Interviewer: The target is a DUF6299 family protein from Streptomycetaceae, and the binder is a minibinder of 81 residues. All the structures and binding changes we discuss are computed; none is measured in a lab.
Target sequence: MSLNSTGTVDSEAVVTLSGTYRCSGPSSYAVVNSSVGDRVAIGTSVICDGAEHVWVNHGRPNPGPLVRVGQAEVTTRLQRWETGSNGFPRIVTLAVDRKSVDLQAAAQ
Starting binder sequence, the first parent: SRYRVRGIAFDAEGRPLPDLVPLRIRENDDGTLTITFRLEDSDDRLRVTVPADRKTALLPPNDIEVTGFSNYPAAVAVVIQ

This is the structural model for those sequences.
Amino acid sequence: MSLNSTGTVDSEAVVTLSGTYRCSGPSSYAVVNSSVGDRVAIGTSVICDGAEHVWVNHGRPNPGPLVRVGQAEVTTRLQRWETGSNGFPRIVTLAVDRKSVDLQAAAQ
Amino acid sequence: SRYRVRGIAFDAEGRPLPDLVPLRIRENDDGTLTITFRLEDSDDRLRVTVPADRKTALLPPNDIEVTGFSNYPAAVAVVIQ
């Protein structure tokens, strides 16, 4: 899994982050979850079919302070759920990428 | 509702939050269910919409509506029977 070192933020604080991922296994779906700074999350469902794909997280980070143009620390996790031995679902983190991302002003 | 549901919320590190209690299941005209859960030990609520014929779903933050200010889940797993 990779996180692109550039992203965008628009005038309404909607952030766009992207990268690539790959996962395989019995579950056909996973989540790509991004935190921008502290306690701000954007995440989407992705297909887990063994092939490499592009992921895109697009949204207003929630809750938390508005995200601004400039460098931001971003942590992105690829996560899948599994049925545990007791029948309870659990989340498995398959990959993590954490880096400073240059958030640029999005075109209007 | 003719459906039985179970939900588990997780934090960003994949640790389970307190148990979810289903409060309401609404069957929508488009074949989806809107499910409201409450955290067992608080007034925090979350709401998700899933296809009614999908036995399991993993929902990312963008697909989870929250009410309250204690914890924002990074994922919710839903089982429908």

Interviewer: The first step joins Arg6→Gln on strand 1 to Leu58→Asn on strand 5. Does this pair make the design a weaker binder of the target?

Designer: No, predicted binding is about unchanged, so the parent stays. Arg6 packs against the target's Phe88, and Gln6 still does. Leu58 lies on the target's Val31 and Trp81, while Asn58 keeps only Trp81. Elsewhere, the binder's Phe10 gains contact with Trp81. That may offset the greasy contact lost at 58, but the pair can't be separated.

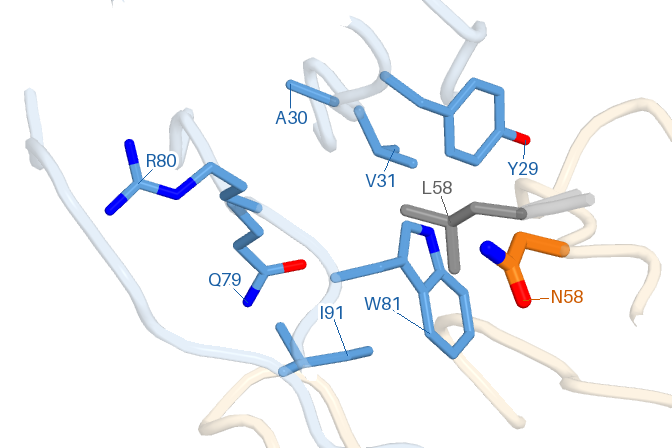
Leu58→Asn beside the target's Val31 and Trp81, with the old side chain in gray, the new one in orange and the target's residues in blue. These views use one predicted model apiece and draw its polar contacts as dashes; the discussion ignores those that don't recur across predictions.

Interviewer: Next, Glu13→Tyr plus Tyr72→Gln, both in loops. How does this change binding to the target?

Designer: It leaves predicted binding about as it is, and the parent stays. Glu13 sits loosely near the target's Arg77, Gln79 and Thr93; Tyr13 is near Arg77 alone. Tyr72 packs on the target's Asn62 and Pro63, and Gln72 on Ala41 and Pro63. Neither site loses a firm contact without some replacement, which fits the flat result.

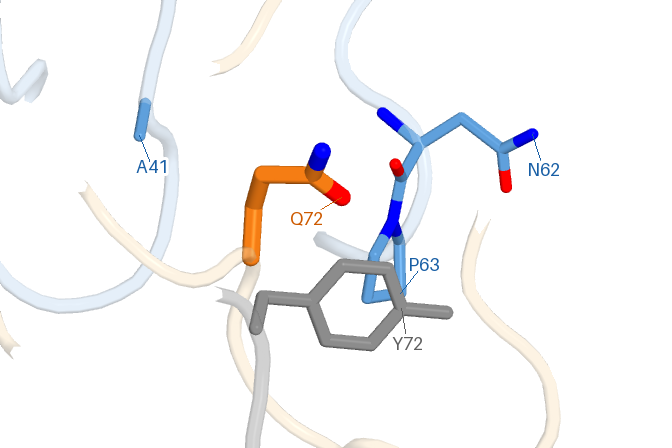
Tyr72→Gln beside the target's Ala41, Asn62 and Pro63.

Interviewer: Now Phe10→Tyr on strand 1 with Ala75→Arg on strand 7. How's binding affected?

Designer: Negatively, by prediction, so the parent stays. Phe10 packs on the target's Pro89, Arg90 and Ile91. Tyr10 keeps Ile91 and adds a hydrogen bond to the backbone of Pro89. Arg75 gains packing on Val31, and the binder's Glu13 forms a salt bridge with Arg77. Against that, the binder's Pro60 loses Val31, Gly43 and Ser45. That lost packing may outweigh the new polar contacts, though neither edit can be blamed alone.

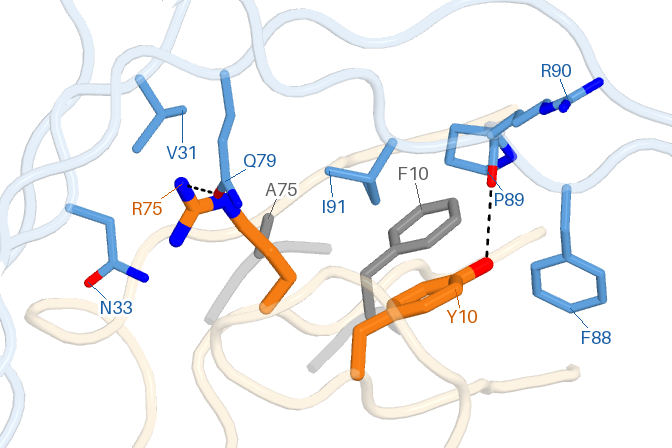
Phe10→Tyr and Ala75→Arg near the target's Val31, Pro89 and Ile91.

Interviewer: Position 10 again: Phe10→Ile, this time with Ala74→Val on strand 7. What does it do to the strength of the complex?

Designer: Nothing notable is predicted, and the parent stays. Ile10 holds on to Ile91 but drops Pro89 and Arg90. Val74 packs on the target's Asn33 and adds a backbone hydrogen bond to it, where Ala74 has only loose contact. Meanwhile, the binder's Asn62 loses its backbone pairing with Gly43. Gains and losses may roughly cancel.

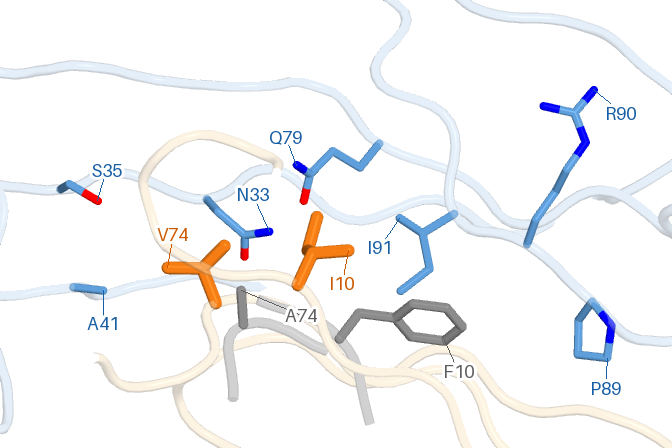
Phe10→Ile and Ala74→Val near the target's Asn33, Pro89 and Ile91.

Interviewer: Then a single edit in the loop after strand 5, Pro61→Ala. Does this variant bind the target more tightly than the parent does?

Designer: Yes, more tightly, by prediction, and it becomes the new parent. Pro61 touches the target's Asn33, Ala41, Ile42 and Gly43. Ala61 keeps only Ala41 and Ile42, while the neighboring Leu58 picks up Arg80. On contacts alone, the gain isn't explained. A smaller residue may simply sit more easily here.

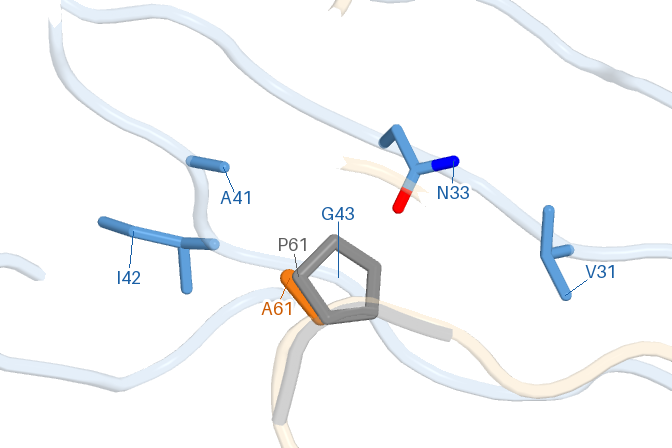
Pro61→Ala beside the target's Asn33, Ala41, Ile42 and Gly43.

Interviewer: With Ala61 in place, the next edit is one residue earlier, at the end of strand 5: Pro60→Glu. Does it make the design a weaker binder of the target?

Designer: Yes, far weaker, by prediction, so the Ala61 parent stays. Pro60 packs on the target's Val31, Gly43, Thr44 and Ser45. Glu60 keeps Val31 and Gly43 and makes a hydrogen bond to Ser45. But the binder's Asn62 loses both its packing on Gly43 and its backbone pairing there. A likely reason is that a charged side chain suits this largely uncharged, tightly packed spot poorly.

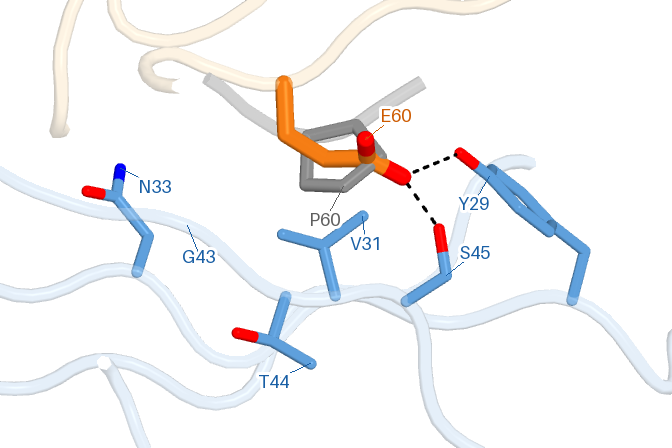
Pro60→Glu beside the target's Val31, Gly43, Thr44 and Ser45.

Interviewer: Two loop edits now, Arg54→Tyr plus Asn62→Val. How do they change binding?

Designer: They erode it badly, by prediction, and the parent stays. Arg54 packs on the target's Tyr29. Asn62 does more: its side chain hydrogen-bonds to the backbone of Gly43 and His58, and its own backbone pairs with Gly43. Neither new side chain can be placed reliably in the model. Valine's side chain can't form hydrogen bonds, which may matter, but this step doesn't say which edit does the damage.

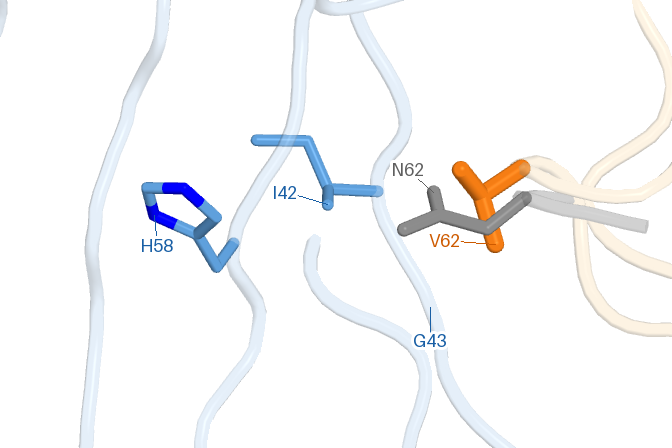
Asn62→Val beside the target's Ile42, Gly43 and His58.

Interviewer: Asn62→Tyr comes on its own. How's binding affected by that?

Designer: Negatively, and by a large margin in the prediction, so the parent stays. With no second edit, the loss belongs to position 62. Tyr62 has no dependable placement, so there are no new contacts to read. Tyrosine can hydrogen-bond, but it is much bulkier than asparagine, and probably can't take the same place against Gly43 and His58.

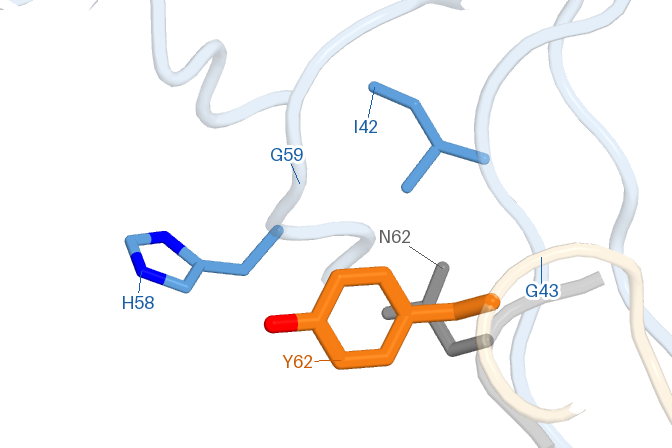
Asn62→Tyr beside the target's Ile42, Gly43 and His58.

Interviewer: Back to the loop at position 72, with Tyr72→Asn. What does it do to the strength of the complex?

Designer: Nothing notable, by prediction; the parent stays. Tyr72 packs on the target's Asn62 and Pro63. Asn72 still packs on Pro63, and its side chain gains a hydrogen bond to the backbone of the target's Asn62. One polar contact seems to make up for the lost aromatic surface, without improving on it.

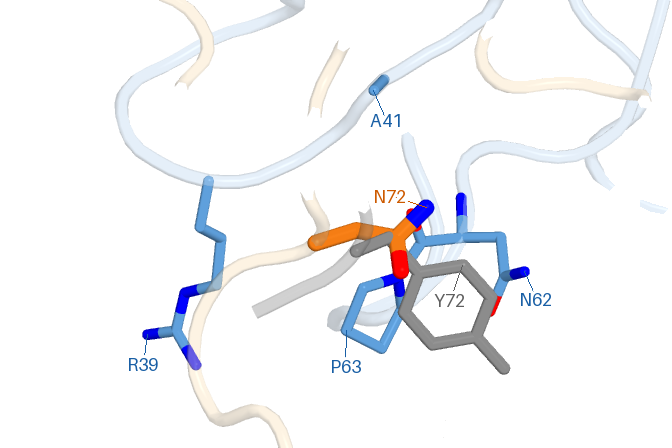
Tyr72→Asn beside the target's Asn62 and Pro63.

Interviewer: Phe10→Ile returns, now joined to Glu13→Asp. Does this variant bind the target more tightly than the parent does?

Designer: Yes, more tightly, by prediction, and both edits carry forward. In this parent Phe10 packs only on Ile91, and Ile10 does the same. Glu13 packs on the target's Arg77, whereas Asp13 forms a salt bridge with it, a natural match of opposite charges. The binder's Ile8 also reaches Arg90 and Ile91, and Leu58 reaches Ala30. The salt bridge may help, but the two edits arrive together, so neither earns the credit alone.

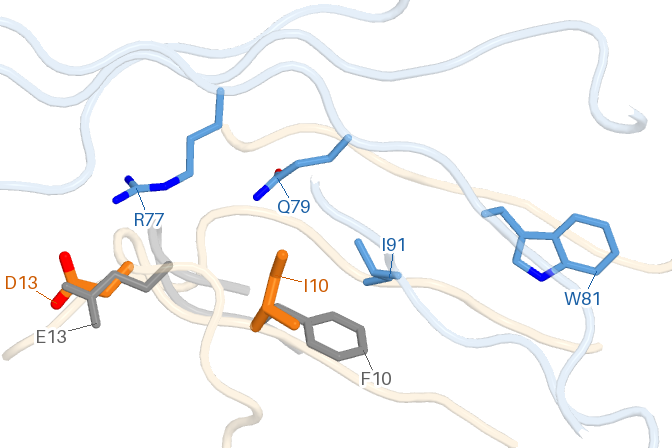
Phe10→Ile and Glu13→Asp near the target's Arg77 and Ile91.

Interviewer: The new parent carries Ile10, Asp13 and Ala61. The next edit is Ala61→Ser. Does it make the design a weaker binder of the target?

Designer: Yes, weaker, by prediction, so Ala61 stays. Ala61 packs on Ile42, and its backbone hydrogen-bonds to Asn33. Ser61 packs on Ala41 instead, and its side chain hydrogen-bonds to the backbone of Gly43. Further off, the binder's Tyr72 loses Val40 and its Ala77 loses Pro89. The added hydroxyl is probably less at home beside the greasy Ile42, and its new hydrogen bond doesn't compensate.

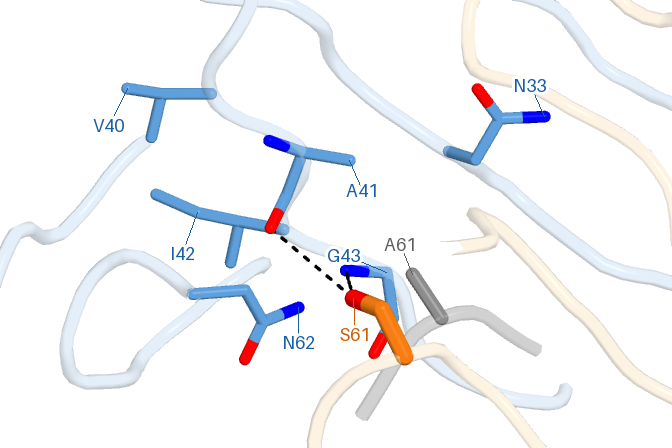
Ala61→Ser beside the target's Asn33, Ala41, Ile42 and Gly43.

Interviewer: Now Asp13→Glu plus Asn62→Tyr. How does that change binding to the target?

Designer: It erodes it badly, by prediction, and the parent stays. Glu13 loses the salt bridge and only grazes Arg77. Tyr62 has little more than loose contact with Gly43 and His58, without asparagine's hydrogen bonds. Position 62 is the likelier culprit, since the same tyrosine alone is also predicted to be very costly, though the share due to Glu13 remains unknown.

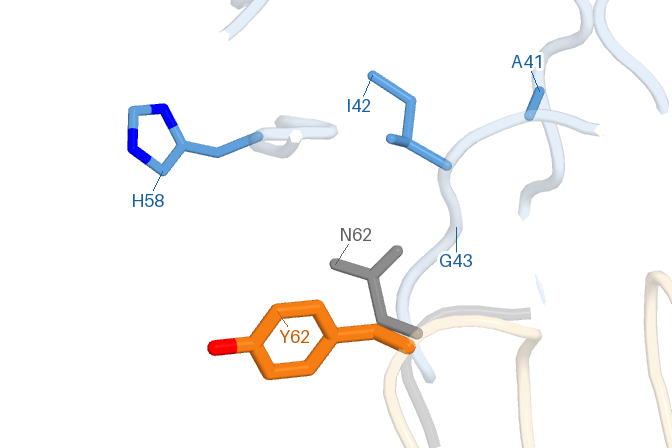
Asn62→Tyr in the Asp13→Glu plus Asn62→Tyr step, beside the target's Gly43 and His58.

Interviewer: Position 72 once more, with the whole ring removed: Tyr72→Ala. How's binding affected?

Designer: Positively, by prediction, so Ala72 joins the parent. Tyr72 packs on the target's Val40, Asn62 and Pro63; Ala72 keeps Pro63 and touches Ala41. The binder's Asn71 gains packing on Arg39. Asp13 trades its salt bridge with Arg77 for a backbone hydrogen bond to the same residue, and Ala77 loses Pro89. These contacts don't account for the improvement. At most, they suggest that a large side chain isn't needed here.

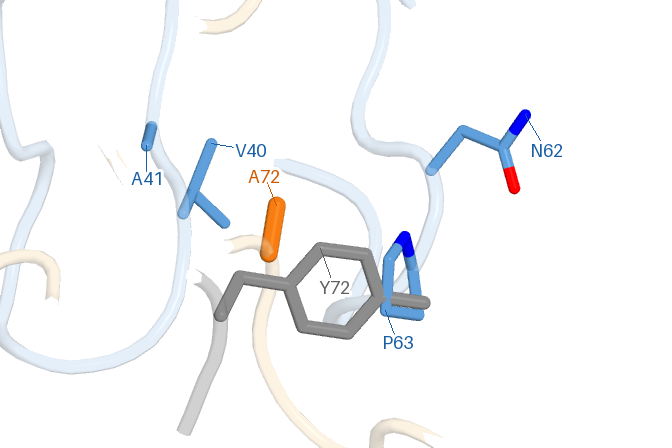
Tyr72→Ala beside the target's Val40, Ala41, Asn62 and Pro63.

Interviewer: Close by in the same loop is Phe69→Gln. What does it do to the strength of the complex?

Designer: It weakens it, by prediction, so Phe69 stays. Phe69 packs on the target's Pro63, and Gln69 makes no lasting contact with the target at all. The binder's Asn71 also loses Arg39. Proline offers a greasy surface that an aromatic ring suits, and a polar glutamine probably has less to gain from it.

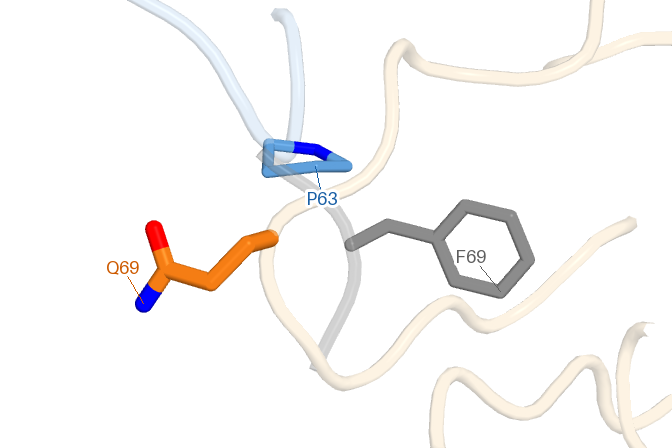
Phe69→Gln beside the target's Pro63.

Interviewer: Next, Leu58→Ile on strand 5 together with Ser70→Ala in the loop. Does this variant bind more tightly than the parent does?

Designer: Yes, more tightly, by prediction, and both edits are kept. Leu58 packs on Val31, Arg80, Trp81 and Ile91; Ile58 holds all four and adds Ala30 and Gln79. Ala70 pairs backbone to backbone with Gly64, and Ala72 does likewise with Pro63. The side chain of Arg6 also gains a hydrogen bond to the backbone of Asn86. Backbone hydrogen bonds from Ala12, Asp13 and Ala61 are lost. The fuller packing at 58 may contribute, but the step doesn't isolate it.

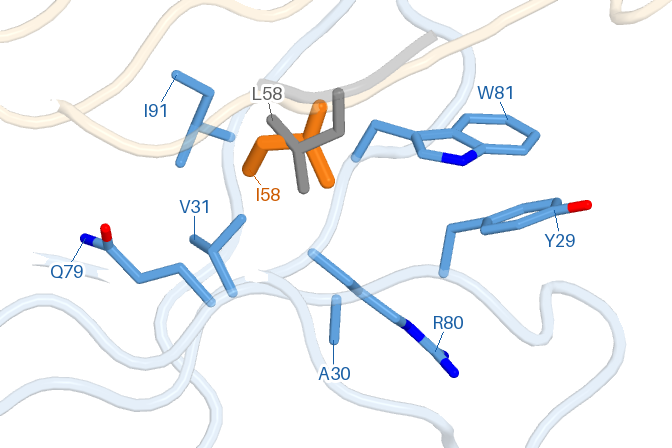
Leu58→Ile beside the target's Ala30, Val31, Gln79, Trp81 and Ile91.

Interviewer: The parent now has Ile10, Asp13, Ile58, Ala61, Ala70 and Ala72. The next edit is Asn62→Lys. Does it make the design a weaker binder of the target?

Designer: Yes, far weaker, by prediction, and Asn62 stays. Asn62 packs on Gly43 and hydrogen-bonds to the backbone of Gly43 and His58. Lys62 packs on Thr44 instead and loses all of that. Arg6 also loses its bond to Asn86. A long, charged side chain is probably a poor stand-in for compact, neutral asparagine.

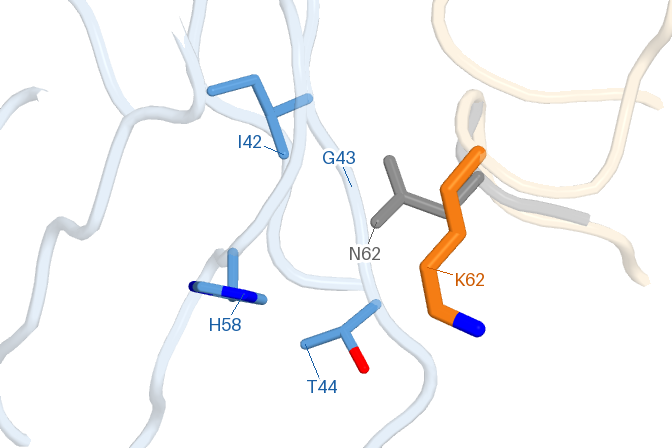
Asn62→Lys beside the target's Gly43, Thr44 and His58.

Interviewer: And Ala57→Gly on strand 5 with Ala61→Leu? How does that change binding?

Designer: It erodes it badly, by prediction, so the parent stays. Ala57 sits loosely by Trp81, and Ala61 packs on Ala41 and Ile42. The model gives no trustworthy position for either replacement. Leucine may be too big for the place alanine fills, but glycine could also loosen the strand, and the step can't tell them apart.

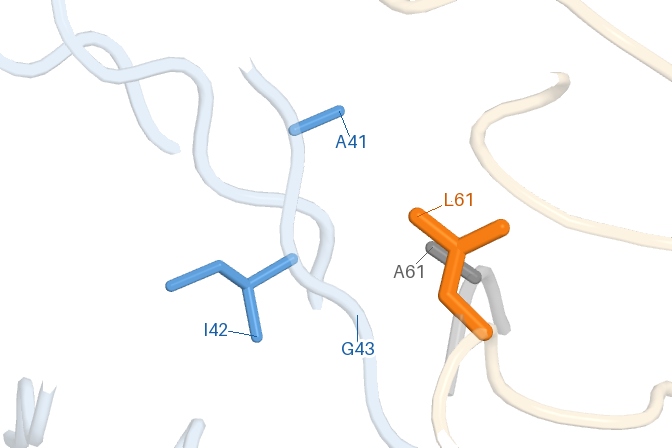
Ala61→Leu beside the target's Ala41, Ile42 and Gly43.

Interviewer: So which design comes out best overall?

Designer: The parent left standing, with Phe10→Ile, Glu13→Asp, Leu58→Ile, Pro61→Ala, Ser70→Ala and Tyr72→Ala. It is predicted to bind far better than the start.
Final binder sequence: SRYRVRGIAIDADGRPLPDLVPLRIRENDDGTLTITFRLEDSDDRLRVTVPADRKTAILPANDIEVTGFANAPAAVAVVIQ

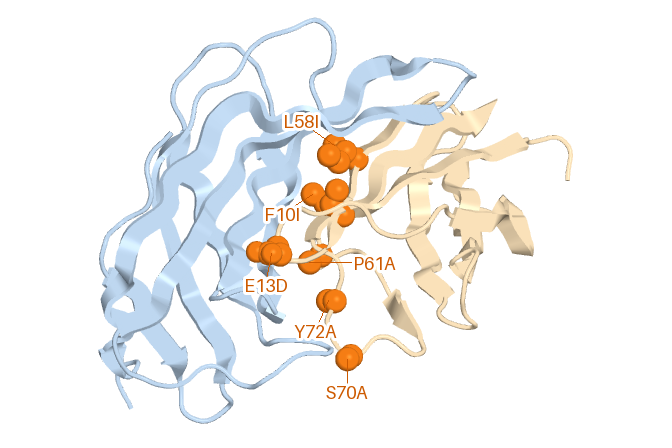
The whole final complex, with the target in pale blue, the binder in pale orange and the side chains that differ from the start as orange spheres.

Interviewer: What, then, does this target want from a binder?

Designer: Above all, the predictions favor asparagine at 62, where a compact side chain can hydrogen-bond to the backbone of the target's Gly43 and His58. Tyrosine and lysine are each very costly there on their own, and valine sits in a step that fares just as badly.

Beside it, they favor proline at 60, packed on Val31, Gly43 and Thr44, over a charged glutamate. At 61 they favor small, nonpolar alanine over both proline and serine; leucine looks risky, though it is tried only alongside Ala57→Gly.

Position 58 faces a greasy patch around Val31, Trp81 and Ile91. Isoleucine fills it well, but its gain is shared with Ser70→Ala, and asparagine in a paired step makes little difference. At 10, isoleucine against Ile91 is a reasonable choice, again only from paired steps.

Around the target's Pro63, the predictions favor keeping the aromatic Phe69 and putting alanine at 72, where glutamine and asparagine bring no gain. At 13, an acid can pair with Arg77, but the evidence is mixed: in the final model Asp13 lies near the target's Asp38, a like charge that may work against it.

What to avoid, then, is bulk or charge at 62, charge at 60, a polar side chain at 61 or 69, and the assumption that more contacts always mean a better design. Two of the predicted gains, Pro61→Ala and Tyr72→Ala, come from trimming a side chain.